Scientist: The surface our nanobody covers on bacterial peptidase P60 includes a loop, its flanking strands and nearby helical residues.

The target is: MYRKLLLSLLTLLLAACSSTPEPPPAPRQSSAFDGFYQQWRGVPYRMGGASRAGLDCSAFTQLAYSQVLGFNLPRTTESQASIGKPVDRYRLQHGDLVFFKTGWQQYHVGVYTGAGEFIHASTSKGVIRSRLDNVYWNSRYWQARRVTQ

The starting binder is: EVQLVESGGGLVKPGGSLRLSCAASGFTFSNYDMAWFRQAPGKEREFVSAILYNGYTDYADSVKGRFTISRDNAKNSLYLQMNSLRAEDTAVYYCAAQNAPTGPTSTVRTPDYWGQGTLVTVSS

The two are predicted to dock like this:
Amino acid sequence: MYRKLLLSLLTLLLAACSSTPEPPPAPRQSSAFDGFYQQWRGVPYRMGGASRAGLDCSAFTQLAYSQVLGFNLPRTTESQASIGKPVDRYRLQHGDLVFFKTGWQQYHVGVYTGAGEFIHASTSKGVIRSRLDNVYWNSRYWQARRVTQ
Amino acid sequence: EVQLVESGGGLVKPGGSLRLSCAASGFTFSNYDMAWFRQAPGKEREFVSAILYNGYTDYADSVKGRFTISRDNAKNSLYLQMNSLRAEDTAVYYCAAQNAPTGPTSTVRTPDYWGQGTLVTVSS
């Protein structure tokens, strides 16, 4: 029974973009978030956490946006998934939020850093950099959002 | 009008198999995450399995390796192949649907639609 876990429903406020797909990004380039990632890499995952002792995926993106862009994201993955403008996967730019469905009403979020990569607080590995074309993340990809210009 | 109609339940001995079906109408089936839930007498409804709009599958630990969820978007149908059935699998099984790309995020969610259920009884 996932009643407690099923009490969250992700809301999408925007229609899908009709843009023509672009080629996959070039090999990884530096992004504005690289310095932030180096400070936080390896911090363990902790549900509800928001500190170096442990943090969850949406707290990680919240901290990243606050420190790098001076922008305050909402606290939960579900709330973050409903803000900004939708972005086609083939038109991702550094700083875009990337979202995944990891199970029934279970969601995950990271920050795209270019070259097909994103940074996030992984449930199994803590704060790491992962690839969108990795089998696990590719099969669970859901959407992307551009929150700032 | 949205309808989810389950079928394929029945009485089966332990170790047996059943295949449940859920026929869907009234919505764009391929845009929906689909799931099976079950409710045993006197218990809360519990998650069994899901298949998301993009084909990713998820299973409760208690059924992994014994149950297989699948969907046929051309027939608007959801399936649950149940093998190696046990007495603890006895329950009313419900089909559920949730629109994958829609709705506001909240801390309280129910699926968008439920079926009426089909009874599975596993008994010697």

Colleague: The structures and outcomes here are computed predictions about the interface, not measurements. Numbering is sequential along each chain, with no antibody scheme. Binder Asp33, Ala35, Phe37, Phe47, Ala50, Gln98 and Pro111 surround target Trp104. Binder Asp33 also forms a salt bridge with target Lys101, while binder Tyr56 lies against target Thr102 and Arg140.

Scientist: Tell me if arginine in place of binder Gln98, with tyrosine in place of Val108, compromises binding.

Colleague: Yes, predicted binding is compromised. Gln98 touches target Trp104 and hydrogen-bonds to target Gln105, whereas Val108 has no steady partner. Losing that bond may matter, but this candidate has no reliable pose.

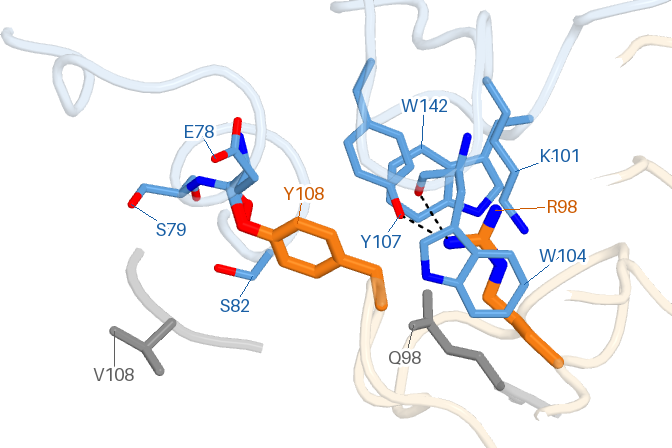
Binder Arg98 and Tyr108 are shown with target Lys101, Trp104 and Tyr107, with old side chains gray, new ones orange and target residues blue. Dashes in these pictures mark polar contacts in a single prediction; the text counts only contacts that most of the models share.

Scientist: Does putting glycine in place of binder Asp33, tryptophan in place of Tyr53, methionine in place of Thr107 and leucine in place of Val108 reduce the hold?

Colleague: Yes, the modelled hold is reduced, and the placement is uncertain. Glycine cannot keep the salt bridge to target Lys101, though any of the replacements could contribute.

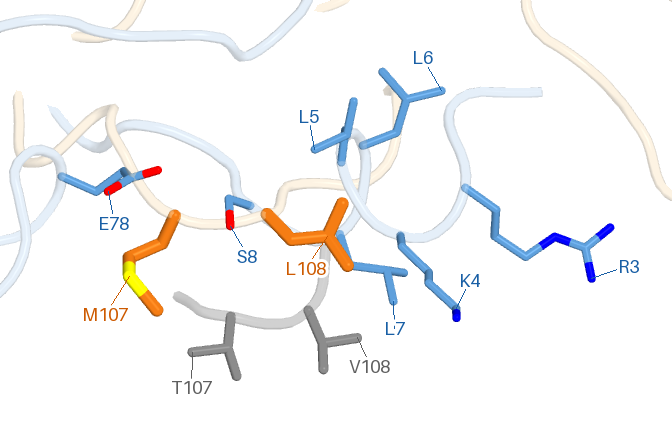
Binder Met107 and Leu108 are overlaid on the earlier pose, with target Arg3 through Ser8 and Glu78.

Scientist: Would methionine in place of binder Arg109 strengthen the grip?

Colleague: No, it weakens the predicted grip and leaves no dependable pose. Arg109 only grazes target Gln105, so its contacts explain little; its charge may matter.

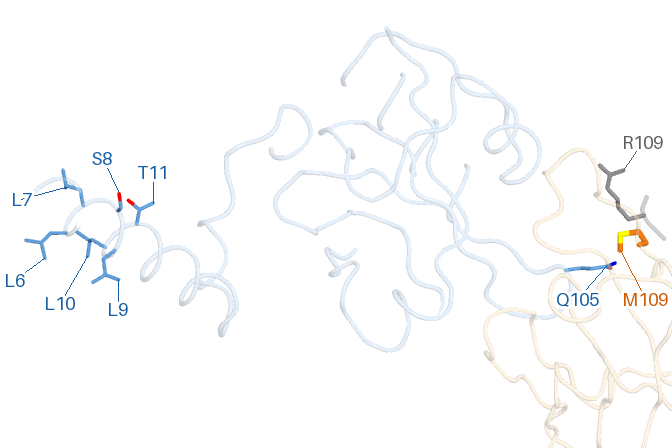
Methionine in place of binder Arg109 is shown with target Leu6 through Thr11 and Gln105.

Scientist: With valine in place of binder Gly103, would the nanobody lose grip?

Colleague: No, its computed grip tightens, making this the running best. Glycine has no steady contact, while valine rests against target Ser82. The pose shifts, and binder Pro104 meets target Glu78. Added packing or a stiffer loop may explain the gain.

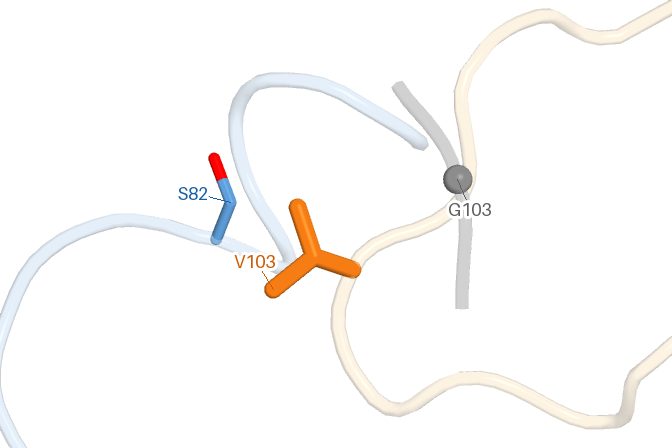
Valine in place of binder Gly103 is shown with target Ser82, with the old binder overlaid on the new pose.

Scientist: Is tyrosine in place of binder Asp33, with asparagine in place of Thr110, likely to make that running best stickier?

Colleague: No, it is predicted to be far less sticky, with no clear placement. Thr110 only brushes target Gln105, so losing Asp33's charge pairing with target Lys101 seems the likelier cause.

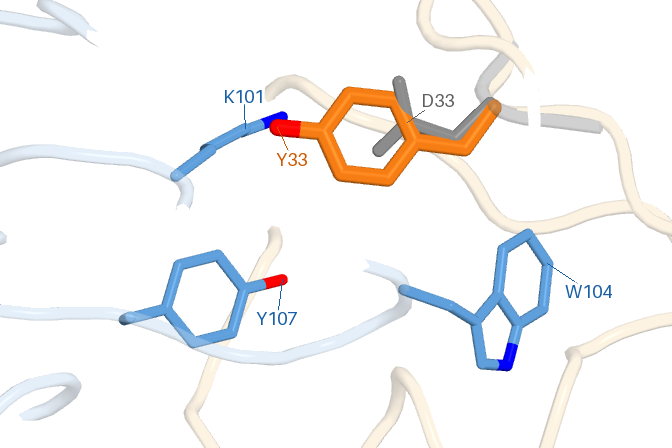
Binder Tyr33 is overlaid on the earlier pose, with target Lys101, Trp104 and Tyr107.

Scientist: Tell me if binding suffers with histidine in place of binder Asp58, lysine in place of Ala97, threonine in place of Gln98 and arginine in place of Thr107.

Colleague: Yes, predicted binding suffers badly. Lysine may crowd target Trp104, and threonine may be too short to keep Gln98's bond to target Gln105. Without a trustworthy pose, both remain guesses.

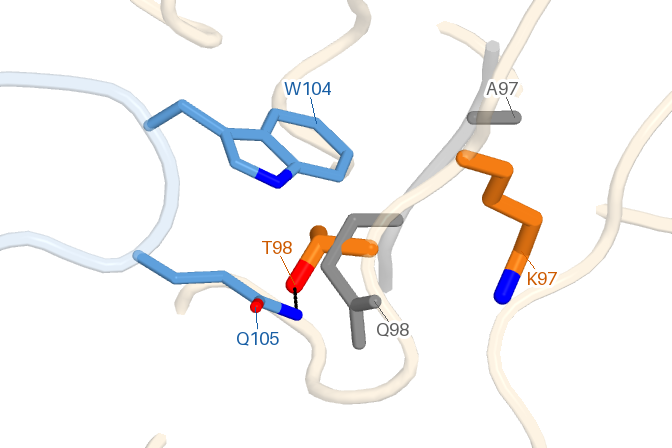
Binder Thr98 and Lys97 are shown with target Trp104 and Gln105.

Scientist: Does tyrosine in place of both binder Asp33 and Gln98 reduce the hold?

Colleague: Yes, the expected hold drops sharply, and the pose is unresolved. The original residues touch target Trp104 and bond to target Lys101 and Gln105, respectively. Two bulky rings may fit poorly there.

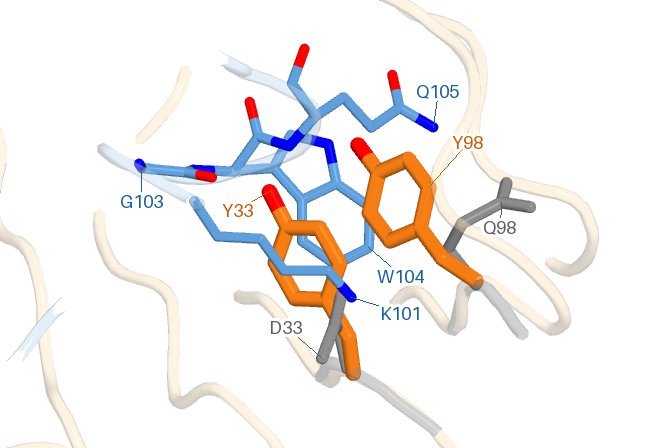
Binder Tyr33 and Tyr98 are overlaid on the earlier pose, with target Lys101, Trp104 and Gln105.

Scientist: Would phenylalanine in place of binder Tyr53, arginine in place of Gln98, tyrosine in place of Thr107 and glycine in place of Thr110 strengthen the grip?

Colleague: No, the modelled grip is far weaker, with no settled arrangement. Of the original residues, only Gln98 makes substantial contact, with target Trp104 and Gln105, so its loss is a suspect.

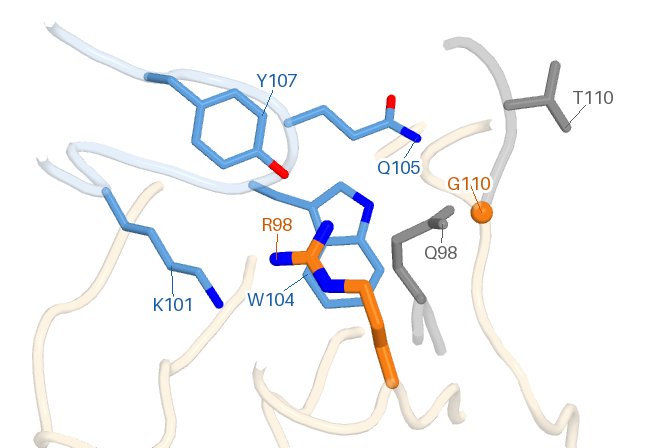
Binder Arg98 and Gly110 are shown with target Lys101, Trp104, Gln105 and Tyr107.

Scientist: Would a candidate with glutamate in place of binder Thr105 and alanine in place of Ser106 lose grip?

Colleague: Yes, its predicted grip loosens greatly. Neither original residue steadily touches the target, and the candidate cannot be placed reliably, so contacts don't explain it.

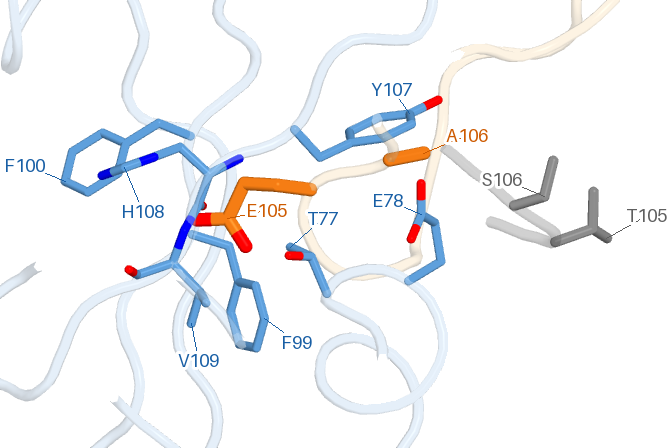
Binder Glu105 and Ala106 are overlaid on the earlier pose, with target Thr77, Glu78 and Tyr107.

Scientist: Is the binder likely to be stickier with methionine in place of its Asp33, lysine in place of Ala35, isoleucine in place of Val103 and arginine in place of Ser106?

Colleague: No, it is computed to be much less sticky, and its position is doubtful. Methionine cannot form the salt bridge to target Lys101, and lysine puts bulk and charge where alanine meets target Trp104. Either could hurt.

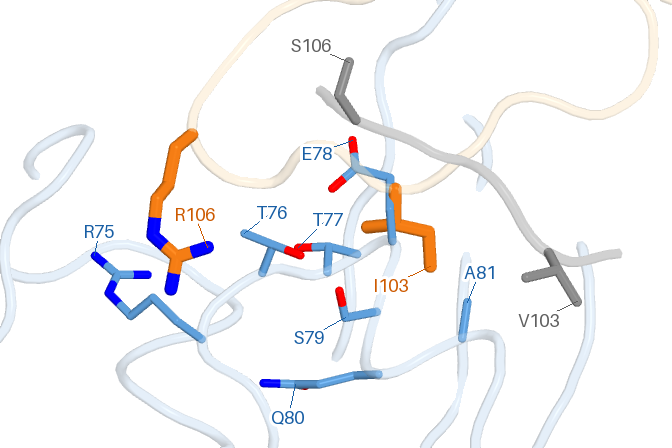
Binder Ile103 and Arg106 are overlaid on the earlier pose, with target Arg75 through Ala81.

Scientist: Tell me if leucine in place of binder Tyr56 compromises binding.

Colleague: Yes, predicted binding is severely compromised, with no convincing pose. Tyr56 lies against target Arg140 and hydrogen-bonds to it. Leucine lacks the ring and hydroxyl, which may matter in this version of the binder.

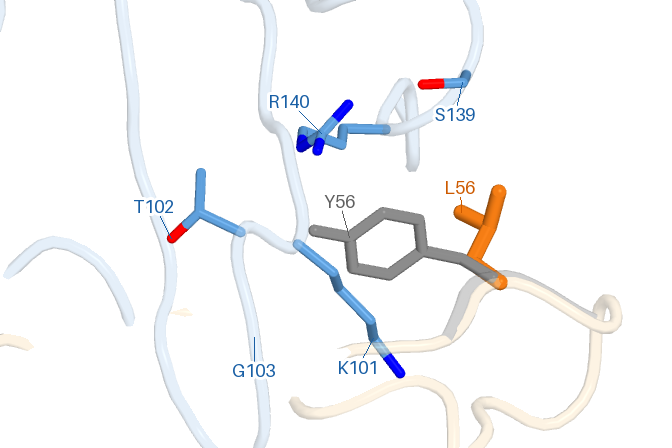
Binder Leu56 is overlaid on the earlier pose, with target Thr102, Ser139 and Arg140.

Scientist: Does putting aspartate in place of binder Pro101, alanine in place of Ser106, proline in place of Thr107 and arginine in place of Val108 reduce the hold?

Colleague: No, the modelled hold becomes firmer, and all four join Val103 in the running best. Light contacts with target Trp142 and Glu78 go, and no new residue has a steady partner. Binder Asp58, however, now rests against target Gly103, suggesting an indirect effect through loop shape.

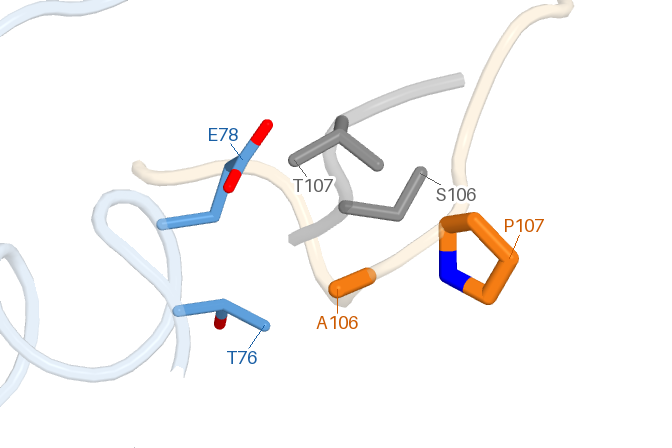
Binder Pro107 and Ala106 are shown with target Thr76 and Glu78, with the old binder overlaid on the new pose.

Scientist: Would tyrosine in place of binder Asp33, with aspartate in place of Ala96, strengthen the grip?

Colleague: No, the expected grip is far weaker, and the geometry is uncertain. The salt bridge to target Lys101 is removed, and a charge where Ala96 grazes target Trp104 may also be costly.

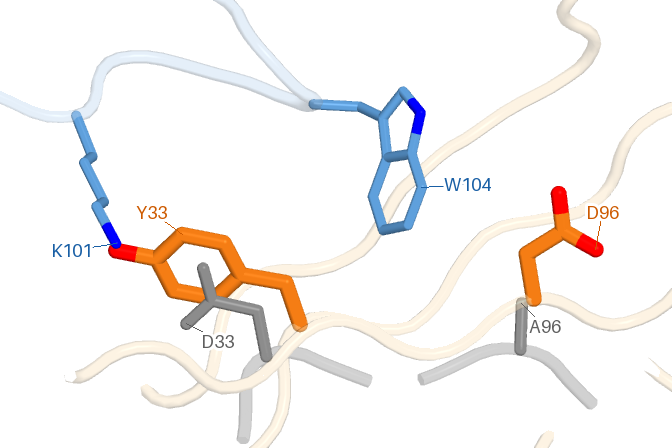
Binder Tyr33 and Asp96 are shown with target Lys101 and Trp104.

Scientist: Would a candidate with tyrosine in place of binder Ala100 lose grip?

Colleague: No, its predicted grip stays about the same, so the running best keeps alanine. Both residues hydrogen-bond through their backbone to target Lys101, perhaps explaining the tolerance. Tyrosine's added backbone bond to target Trp142 brings no clear benefit.

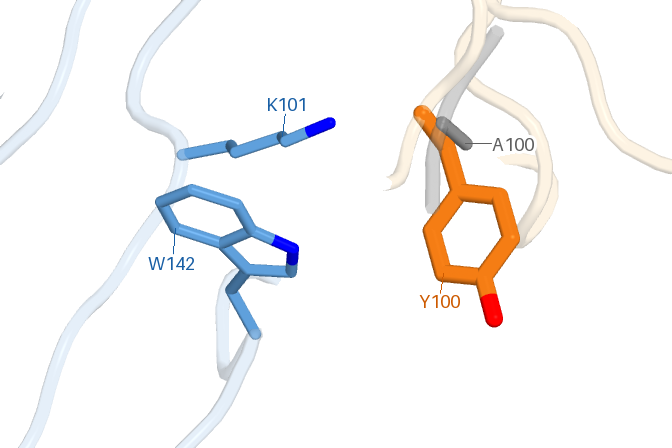
Tyrosine in place of binder Ala100 is shown with target Lys101 and Trp142.

Scientist: Is leucine in place of binder Tyr56, with threonine in place of Pro107, likely to make the binder stickier?

Colleague: Yes, it is predicted to be stickier and becomes the running best. Leucine gives up tyrosine's hydrogen bond but nestles against target Thr102 and Arg140. Binder Leu52 and Gln98 gain packing with target Gly103 and Gln105, respectively, and binder Asp58 bonds to target Trp104's backbone. This candidate differs from the earlier Leu56 one only by binder Asp101, Ala106 and Arg108, so leucine's effect apparently depends on that loop.

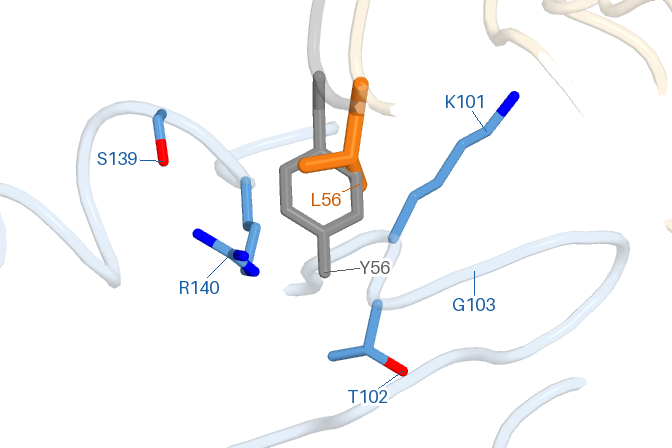
Leucine in place of binder Tyr56 is shown with target Thr102, Gly103 and Arg140.

Scientist: Which candidate ranks best overall?

Colleague: The one carrying Leu56, Asp101, Val103, Ala106 and Arg108: EVQLVESGGGLVKPGGSLRLSCAASGFTFSNYDMAWFRQAPGKEREFVSAILYNGLTDYADSVKGRFTISRDNAKNSLYLQMNSLRAEDTAVYYCAAQNADTVPTATRRTPDYWGQGTLVTVSS

Its predicted binding is far better than the starting design's, with moderate confidence in the interface.

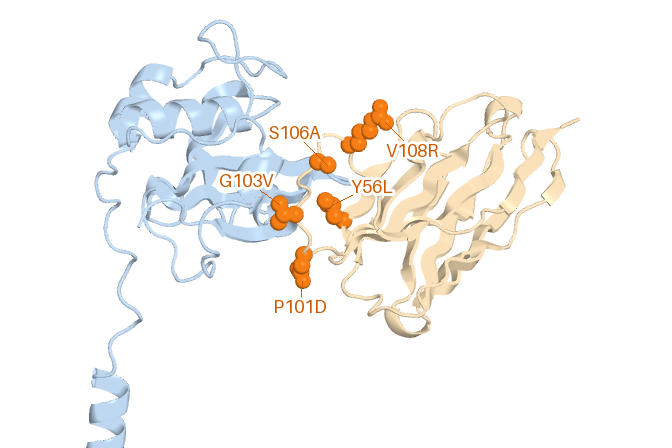
The whole final complex shows the target pale blue, the binder pale orange and side chains differing from the start as orange spheres.

Scientist: What does this target want from a binder?

Colleague: The predictions favor a nonpolar pocket around target Trp104, built from the binder's small Ala35 and Ala50, aromatic Phe37 and Phe47, and Pro111. At its rim, they favor acidic binder Asp33 facing target Lys101, and binder Gln98's amide facing target Gln105.

Further out, they favor a compact hydrophobic residue at binder position 103, where valine ends up against target Ala81 and Trp142, and a positive one at 109, where arginine ends up pairing with target Glu78. Binder position 56 covers target Arg140 with tyrosine or leucine, depending on the rest of the sequence.

They argue against replacing binder Asp33 or Gln98, or adding charge around target Trp104, although those warnings rest on combined replacements.